The surface covered by the binder on this target, a putative pre-16S rRNA nuclease from Spiroplasma, consists of a helix bearing acidic and hydrophobic side chains and a neighbouring acidic loop that leads into another helix. The binder is a 65-residue miniprotein that lays two helices against it. All structures here are computed, and every change in binding is a model's prediction rather than an observation.

Target sequence: MYRYIGLDIGSKTVGIAISEGYFATPHSTIRFNEFDFEEAIQKLKILFTENSFEKIIVGYPINMNGSIGHRADMVDDFIYLMINILLIDEKKIVKIDERLTTKMANNMMSASNFSIKDKKQNKDQIAAKFILDSFLNNLK

Starting binder sequence: QSLRRLFSSRILRRLRREYRRSLRRFLRASPEDAEEYRREFLRVAAEYRRALFEAREEEEAEEAQ

Predicted starting complex, target first:
């Protein structure tokens, strides 16, 4: 059974979800000083030191009109750091179009009995769960 | 406002290129040069981070209109 990790990379957080097999589970959120991706990479390194993943699924935030903007460039910068600092095999990295997944996570939390505190604290890892589930659903 | 966005985009692309180049130089540096390349990388990274912050603020200001 393969182990996968999903990442929702933001300017000051990285949402993390992990799966063994068919379903993603929210795992944790890394917090860092805004745009300090070197800090974020060092915190992420701990997880990759303790765990091995078959694929690394990264949300790719294309603008709603389909264009590539600063947010997607930011994610590409983070991927560059993963490859060059964490020495992750580029072939393990999969980008997933993120246009709907964050909205879906927010809608689910609004429709559920999550507290306002839980929604704020967990939104990034839940977005990462939907990113990872999107990949898993396409493994037919 | 449009001209400012165009210049910010050009600046971001240049700083992004310099950021990646300076990191590569640091990671490849010999032990005797490593501290010099580390300081250069940190300087370039800070400049790029500030430019990213300013670009994010410009996007938020335009979305609020």
């Amino acid at each position: 059974m393969y182990r996968y990790i999903g990442l929702d990379i933001g300017s000051k957080t990285v949402g993390i979800a992990i799966s063994e097999g068919y379903f993603a589970t929210p795992h944790s959120t890394i917090r860092f000083n805004e745009f300090d991706f070197e800090e974020a990479i060092q915190k992420l390194k701990i997880l990759f030191t303790e765990n091995s993943f078959e694929k690394i699924i990264v949300g790719y935030p294309i603008n709603m009109n389909g264009s590539i903007g600063h947010r997607a460039d930011m994610v590409d910068d983070f991927i560059y750091l993963m490859i060059n600092i964490l020495l992750i095999d580029e072939k393990k990295i999969v980008k997933i179009d993120e246009r709907l997944t964050t909205k879906m996570a927010n809608n689910m939390m609004s429709a559920s009995n999550f507290s306002i505190k839980d929604k704020k604290q967990n939104k990034d890892q839940i977005a990462a769960k939907f990113i990872l589930d999107s990949f898993l659903n396409n493994l037919k | 406002q449009s001209l400012r966005r165009l210049f910010s985009s050009r600046i971001l692309r240049r700083l992004r290129r310099e950021y990646r180049r300076s990191l590569r130089r640091f990671l490849r540096a010999s032990p005797e040069d490593a501290e010099e390349y580390r300081r250069e990388f940190l300087r370039v990274a800070a400049e790029y981070r500030r430019a990213l912050f300013e670009a994010r603020e410009e996007e938020e200001a335009e979305e609020a209109q």

Each step makes substitutions in the reference, the best design up to that point, and is compared with it. The starting binder is the first reference.

Step 1 makes Tyr19Arg and Leu23Phe in helix 1. Tyr19 hydrogen-bonds to and rests against target Glu38, while Leu23 touches target Tyr80. If these substitutions are introduced, binding is predicted to weaken greatly. No reliable pose emerges, possibly because a flexible arginine cannot replace the aromatic ring.

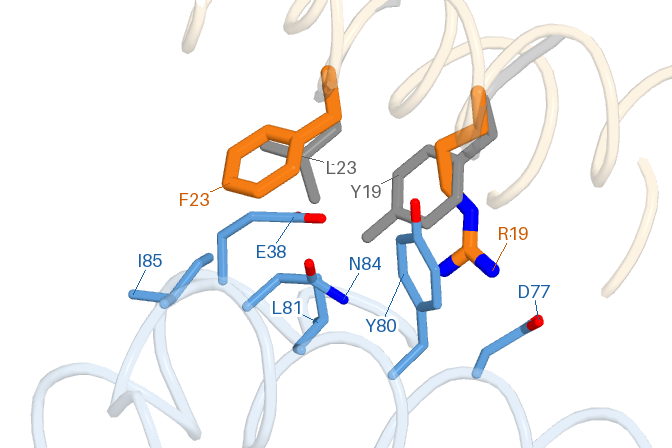
Tyr19Arg and Leu23Phe are overlaid on the reference pose near target Glu38 and Tyr80, with old side chains gray, new ones orange and target residues blue. Each close-up shows one of several predicted models, with close polar atoms joined by dashes; a bond that most other predictions lack is treated as absent in the text.

Step 2 makes Phe41Tyr and Phe53Leu in helix 2, where the rings contact target Glu38 and Phe35, respectively. If both are made, the binder is expected to bind far better, and this design becomes the reference. Tyr41 keeps its packing and adds a hydrogen bond to Glu38, while Leu53 meets target Glu34 as well as Phe35. Binder Tyr48 stops packing against target Asp77. Pairing a hydroxyl with a carboxylate plausibly helps, although either substitution could contribute.

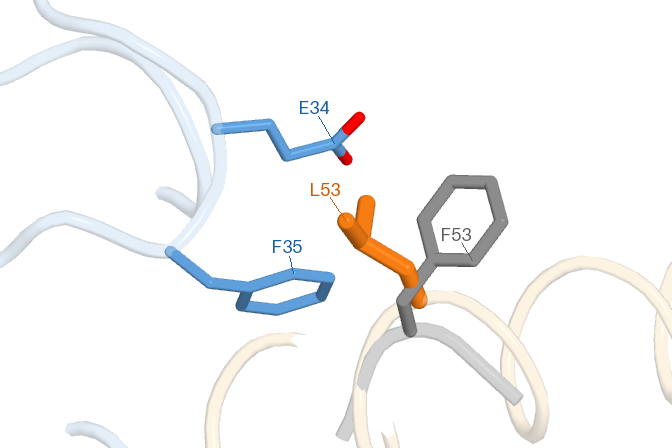
Phe53Leu is shown beside target Glu34 and Phe35.

Step 3 makes Tyr41Phe and Ala45Val in helix 2. Tyr41 hydrogen-bonds to target Glu38, which Ala45 only grazes. Our model estimates that the pair sharply diminishes binding. Phe41 retains the packing without the hydrogen bond, Val45 gains no contact, and binder Tyr19 no longer rests on Glu38. The missing hydroxyl is a likely cause.

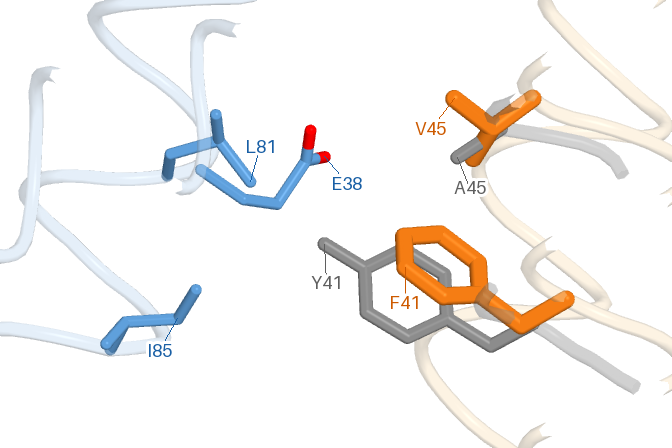
Tyr41Phe and Ala45Val are shown with target Glu38, Leu81 and Ile85.

Step 4 makes Leu23Phe and Glu59Leu. Leu23 lies against target Tyr80, and Glu59, late in helix 2, brushes target His70. If these are made, binding is likely to be poorer. Phe23 spreads over target Tyr80, Leu81, Asn84 and Ile85, Leu59 has no lasting partner, and binder Arg56 gains packing against target Glu34. These broader contacts do not explain the decline.

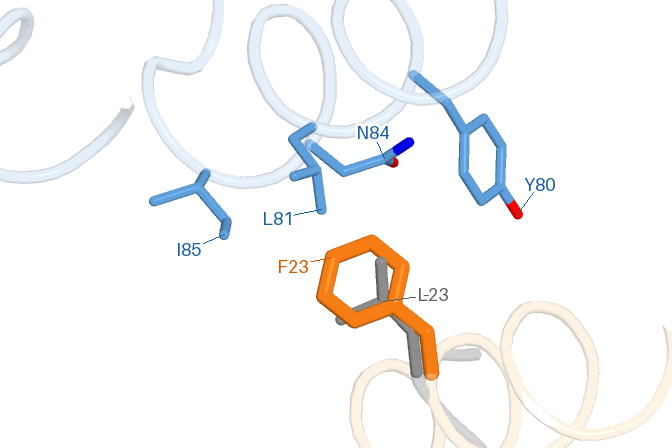
Leu23Phe is shown with target Tyr80, Leu81, Asn84 and Ile85.

Step 5 makes Arg20Leu and Leu23Arg in helix 1. Both original residues touch target Tyr80, and Arg20 forms a salt bridge with target Asp77. If this swap is introduced, modelled binding weakens severely. The binder cannot be placed with confidence, perhaps because leucine now faces a carboxylate and arginine a hydrophobic patch.

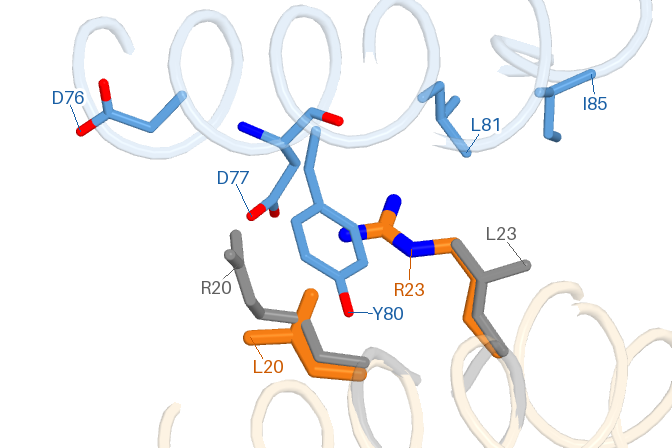
Arg20Leu and Leu23Arg are overlaid on the reference pose near target Asp77, Tyr80 and Leu81.

Step 6 makes Leu27Val in helix 1 and Leu52Gln in helix 2, where the leucines contact target Asn84 and Phe35, respectively. If both are made, the binder is predicted to bind better, and they are carried forward. Each new residue keeps the same partner, while binder Leu23 gains contact with target Leu81 and Ile85. The shorter valine may let helix 1 settle closer.

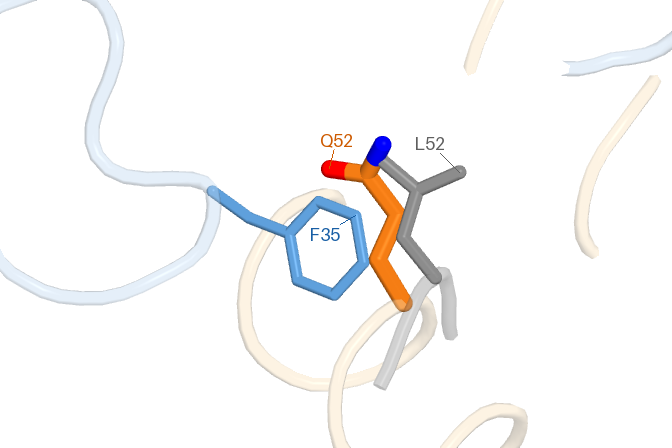
Leu52Gln is shown beside target Phe35.

Step 7 makes Arg16Ile, Arg20Lys and Arg56Leu. In helix 1, Arg16 forms salt bridges with target Asp73 and Asp77, and Arg20 with Asp77. In helix 2, Arg56 pairs with target Glu34 and touches Phe35. Our model estimates that these substitutions greatly diminish binding. It finds no dependable pose, probably because positive charge is withdrawn from both acidic regions.

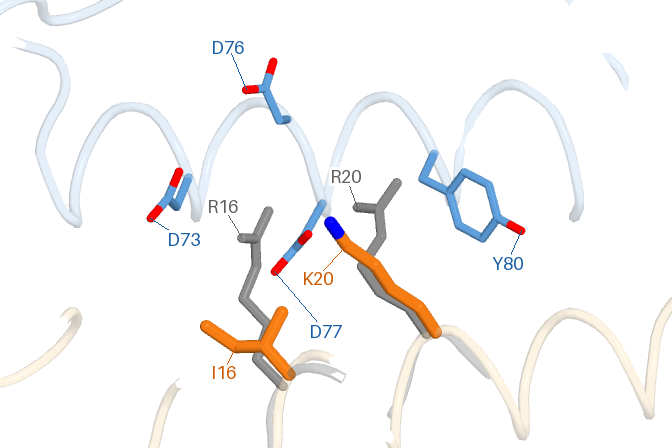
Arg16Ile and Arg20Lys are overlaid on the reference pose near target Asp73 and Asp77.

Step 8 makes Arg20Lys, Gln52Glu and Leu53Ile. Arg20 engages target Asp77 and Tyr80, Gln52 touches target Phe35, and Leu53 meets Glu34 and Phe35. If all three are made, binding is likely to be much poorer. Lys20 keeps the salt bridge but loses Tyr80, Ile53 loses Glu34, and Glu52 adds target His70. Reduced packing and an extra negative charge near the acidic loop may both matter.

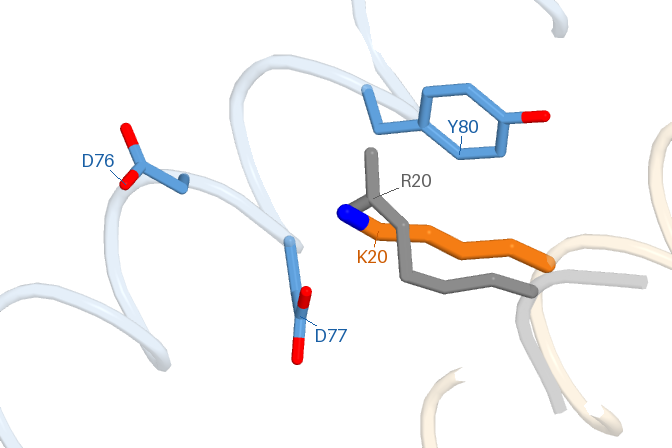
Arg20Lys is shown with target Asp76, Asp77 and Tyr80.

Step 9 makes Arg20Glu, Leu23Glu and Val27Ile. On the target helix, Arg20 pairs with Asp77, Leu23 covers Tyr80, Leu81 and Ile85, and Val27 touches Asn84. If these are introduced, binding is expected to weaken sharply. The pose is uncertain. The glutamates would presumably repel Asp77 and put charge against a nonpolar surface.

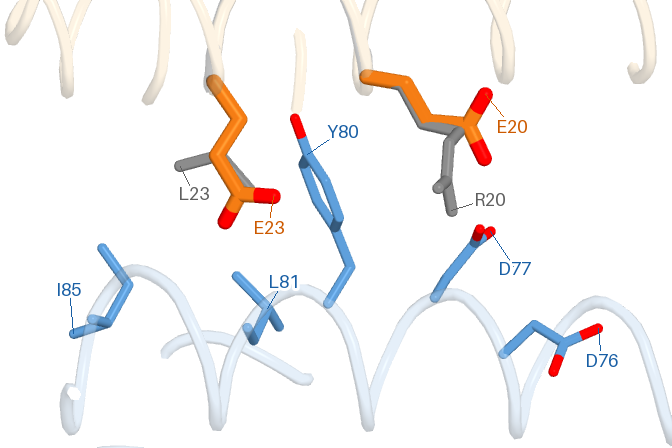
Arg20Glu and Leu23Glu are overlaid on the reference pose near target Asp77, Tyr80 and Leu81.

Step 10 makes Arg16Asn, Arg49Val and Leu53Trp. Arg16 bridges target Asp73 and Asp77. In helix 2, Arg49 bridges target Asp36 and Glu38 and lies against Phe35, while Leu53 touches Glu34 and Phe35. If these are made, the binder is predicted to bind far worse. No convincing complex forms, plausibly because the salt bridges are lost, although tryptophan could also crowd the loop.

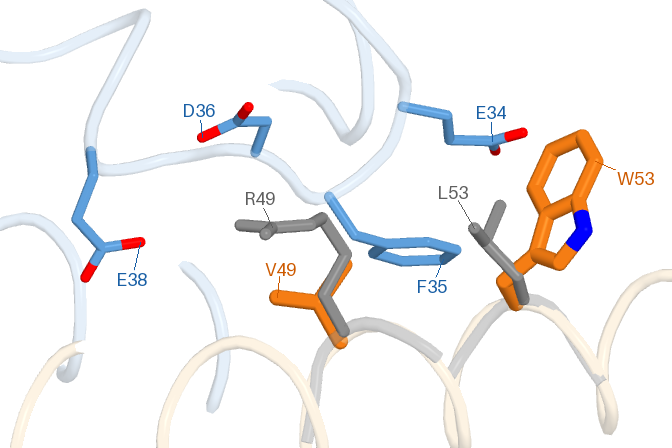
Arg49Val and Leu53Trp are overlaid on the reference pose near target Glu34, Phe35, Asp36 and Glu38.

Step 11 makes Val27Thr and Tyr48Gly. Val27 contacts target Asn84, and Tyr48, in helix 2, just reaches target Asp77. Our model estimates that the pair strongly diminishes binding. The binder has no well-defined placement, which these modest contacts hardly explain. Glycine may destabilize helix 2 or leave a cavity.

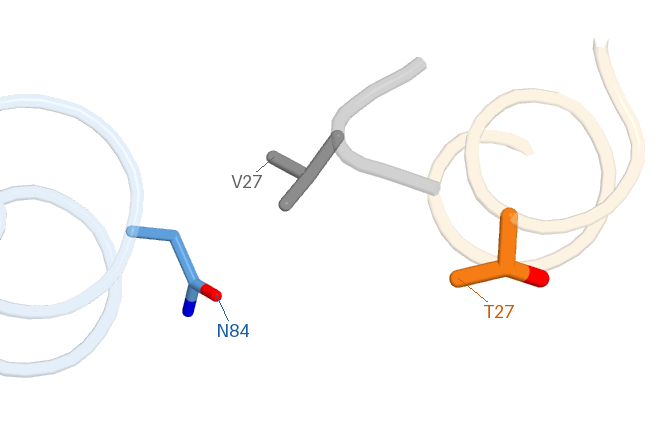
Val27Thr is overlaid on the reference pose beside target Asn84.

Step 12 makes Arg24Asn, Tyr41Phe and Arg49Ile. Arg24, in helix 1, grazes target Tyr80, Tyr41 hydrogen-bonds to target Glu38, and Arg49 pairs with Asp36 and Glu38. If these are made, binding is likely to be far poorer. No trustworthy pose is found, perhaps because neither phenylalanine nor isoleucine can satisfy those carboxylates.

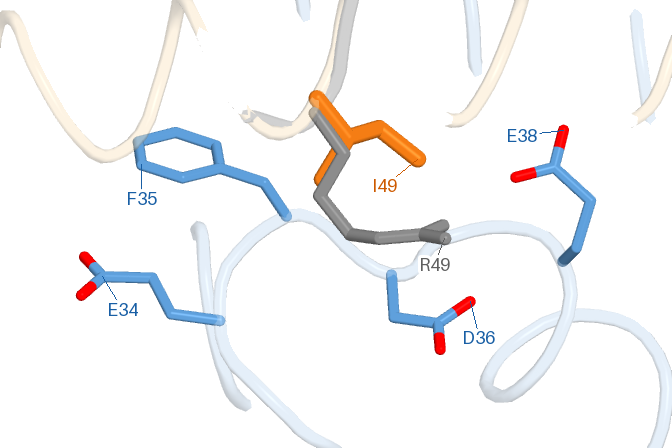
Arg49Ile is overlaid on the reference pose near target Phe35, Asp36 and Glu38.

Step 13 makes Arg20Gln and Phe26Trp in helix 1. Arg20 engages target Asp77 and Tyr80, while Phe26 lightly touches target Ile85. If both are introduced, binding is predicted to weaken. Trp26 rests against Ile85, but Gln20 offers only a hydrogen bond to Asp77, and binder Tyr19 loses its packing against target Glu38. A neutral amide seems an incomplete replacement for arginine.

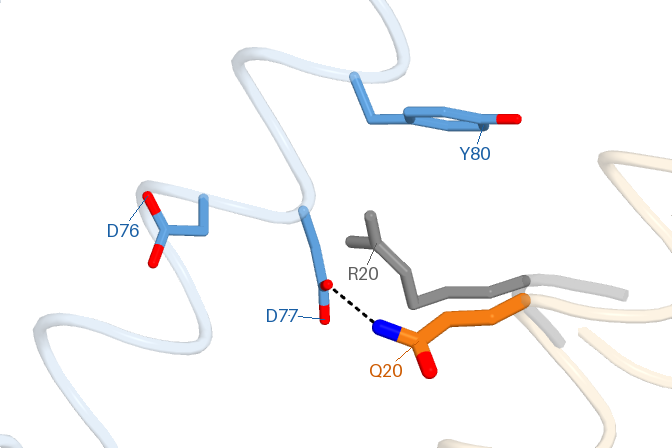
Arg20Gln is shown with target Asp76, Asp77 and Tyr80.

Step 14 makes Tyr41Ile and Tyr48Phe. Tyr41 lies against and hydrogen-bonds to target Glu38, and Tyr48 has marginal contact with target Asp77. If both are made, the binder is expected to bind much worse. Its position is unresolved. Each substitution removes a hydroxyl near a carboxylate, and their effects cannot be separated.

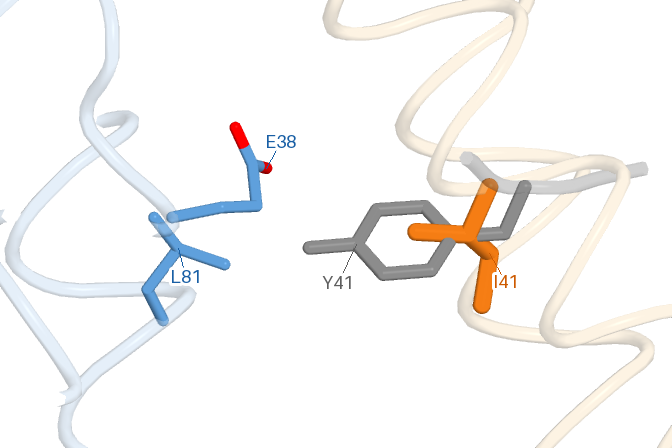
Tyr41Ile is overlaid on the reference pose near target Glu38 and Leu81.

Step 15 makes Arg16Met and Tyr48Leu. Arg16 pairs with target Asp73 and Asp77, and Tyr48 brushes the latter. Our model estimates that these substitutions severely diminish binding. No reliable pose remains, which suggests that nonpolar side chains are poorly suited to these aspartates.

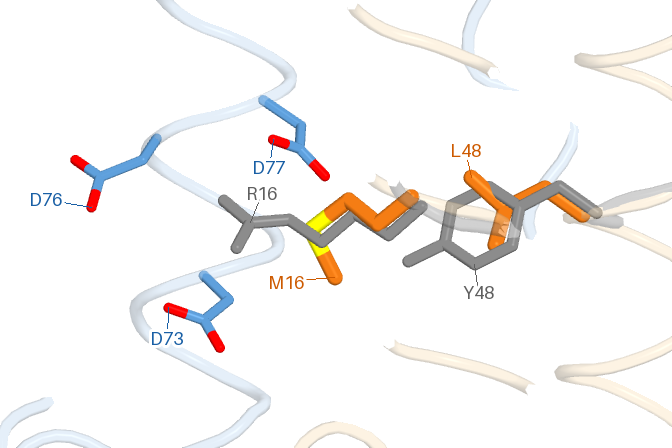
Arg16Met and Tyr48Leu are overlaid on the reference pose near target Asp73, Asp76 and Asp77.

Step 16 makes Arg24Trp and Tyr41Phe. Arg24 skims target Tyr80, and Tyr41 hydrogen-bonds to target Glu38. If these are made, binding is likely to be poorer. Trp24 remains peripheral, and binder Arg20 gains a backbone hydrogen bond with Tyr80. As in step 3, Glu38 loses both the hydrogen bond from position 41 and the packing from binder Tyr19, again pointing to the hydroxyl.

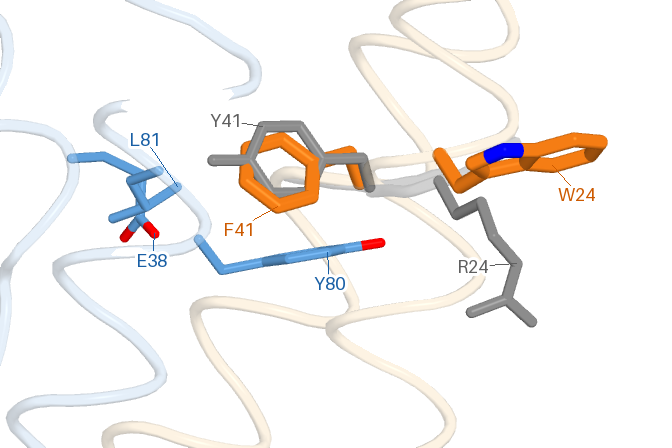
Arg24Trp and Tyr41Phe are shown with target Glu38, Tyr80 and Leu81.

Step 17 makes Arg5Ala, Tyr19Trp and Leu23Val in helix 1. Arg5 has no persistent target contact, Tyr19 touches and hydrogen-bonds to target Glu38, and Leu23 covers target Tyr80, Leu81 and Ile85. If these are introduced, binding is predicted to improve, and this design becomes the reference. Trp19 keeps the hydrogen bond and now lies against target Asp77, Tyr80 and Leu81, while Val23 gives up Ile85. Binder Ala45 gains packing against Glu38, and binder Arg20 a backbone hydrogen bond with Tyr80. The indole combines a hydrogen-bond donor with a broad ring, for which the smaller valine may make room.

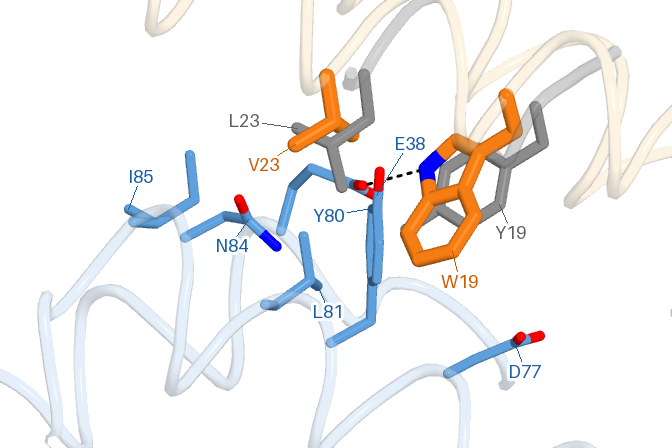
Tyr19Trp and Leu23Val are shown with target Glu38, Asp77, Tyr80 and Leu81.

Step 18 makes Arg16Glu, Arg20His and Arg49Lys. Arg16 bridges target Asp73 and Asp77, Arg20 engages target Asp77, Tyr80 and the Asp76 backbone, and Arg49 bridges target Asp36 and Glu38. If these are made, the binder is predicted to bind far worse. No credible pose results. Charge reversal and a largely neutral histidine probably disrupt the aspartate contacts, so the lysine cannot be judged separately.

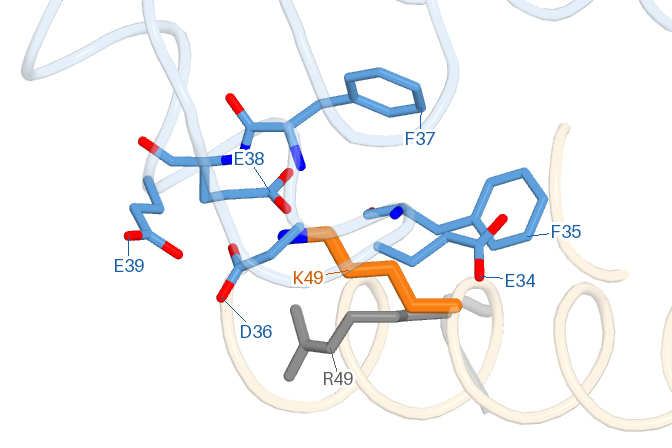
Arg49Lys is overlaid on the reference pose near target Phe35, Asp36 and Glu38.

The best design overall is that of step 17, which is predicted to bind far better than the starting binder and has a confidently modelled interface. It carries Arg5Ala, Tyr19Trp, Leu23Val, Leu27Val, Phe41Tyr, Leu52Gln and Phe53Leu.

Final binder sequence: QSLRALFSSRILRRLRREWRRSVRRFVRASPEDAEEYRREYLRVAAEYRRAQLEAREEEEAEEAQ

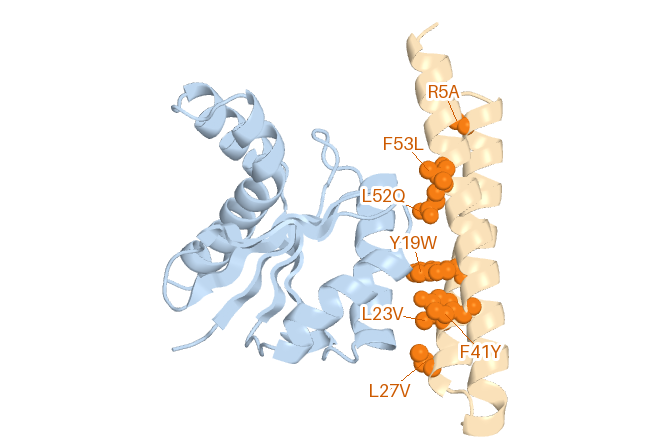
The final complex is shown with the target pale blue, the binder pale orange and the side chains that differ from the start as orange spheres.

The predictions favor a binder that meets this target's carboxylates with arginines: Arg16 and Arg20 toward target Asp73 and Asp77, Arg49 toward target Asp36 and Glu38, and Arg56 toward target Glu34. They also favor aromatic hydrogen-bond donors, with Trp19 and Tyr41 at target Glu38 and Tyr48 at target Asp77. Compact valines at binder positions 23 and 27 suit the target helix around Tyr80, Leu81 and Asn84, at least alongside Trp19, while Gln52 and Leu53 cover target Phe35.

The predictions disfavor replacing those arginines, removing the tyrosine hydroxyls, placing charge at binder position 23, or adding acidic residues opposite the target's own. Extra bulk at binder positions 23, 24 and 26 brings no evident benefit. Because every step changes several residues, each preference for a single position remains an inference.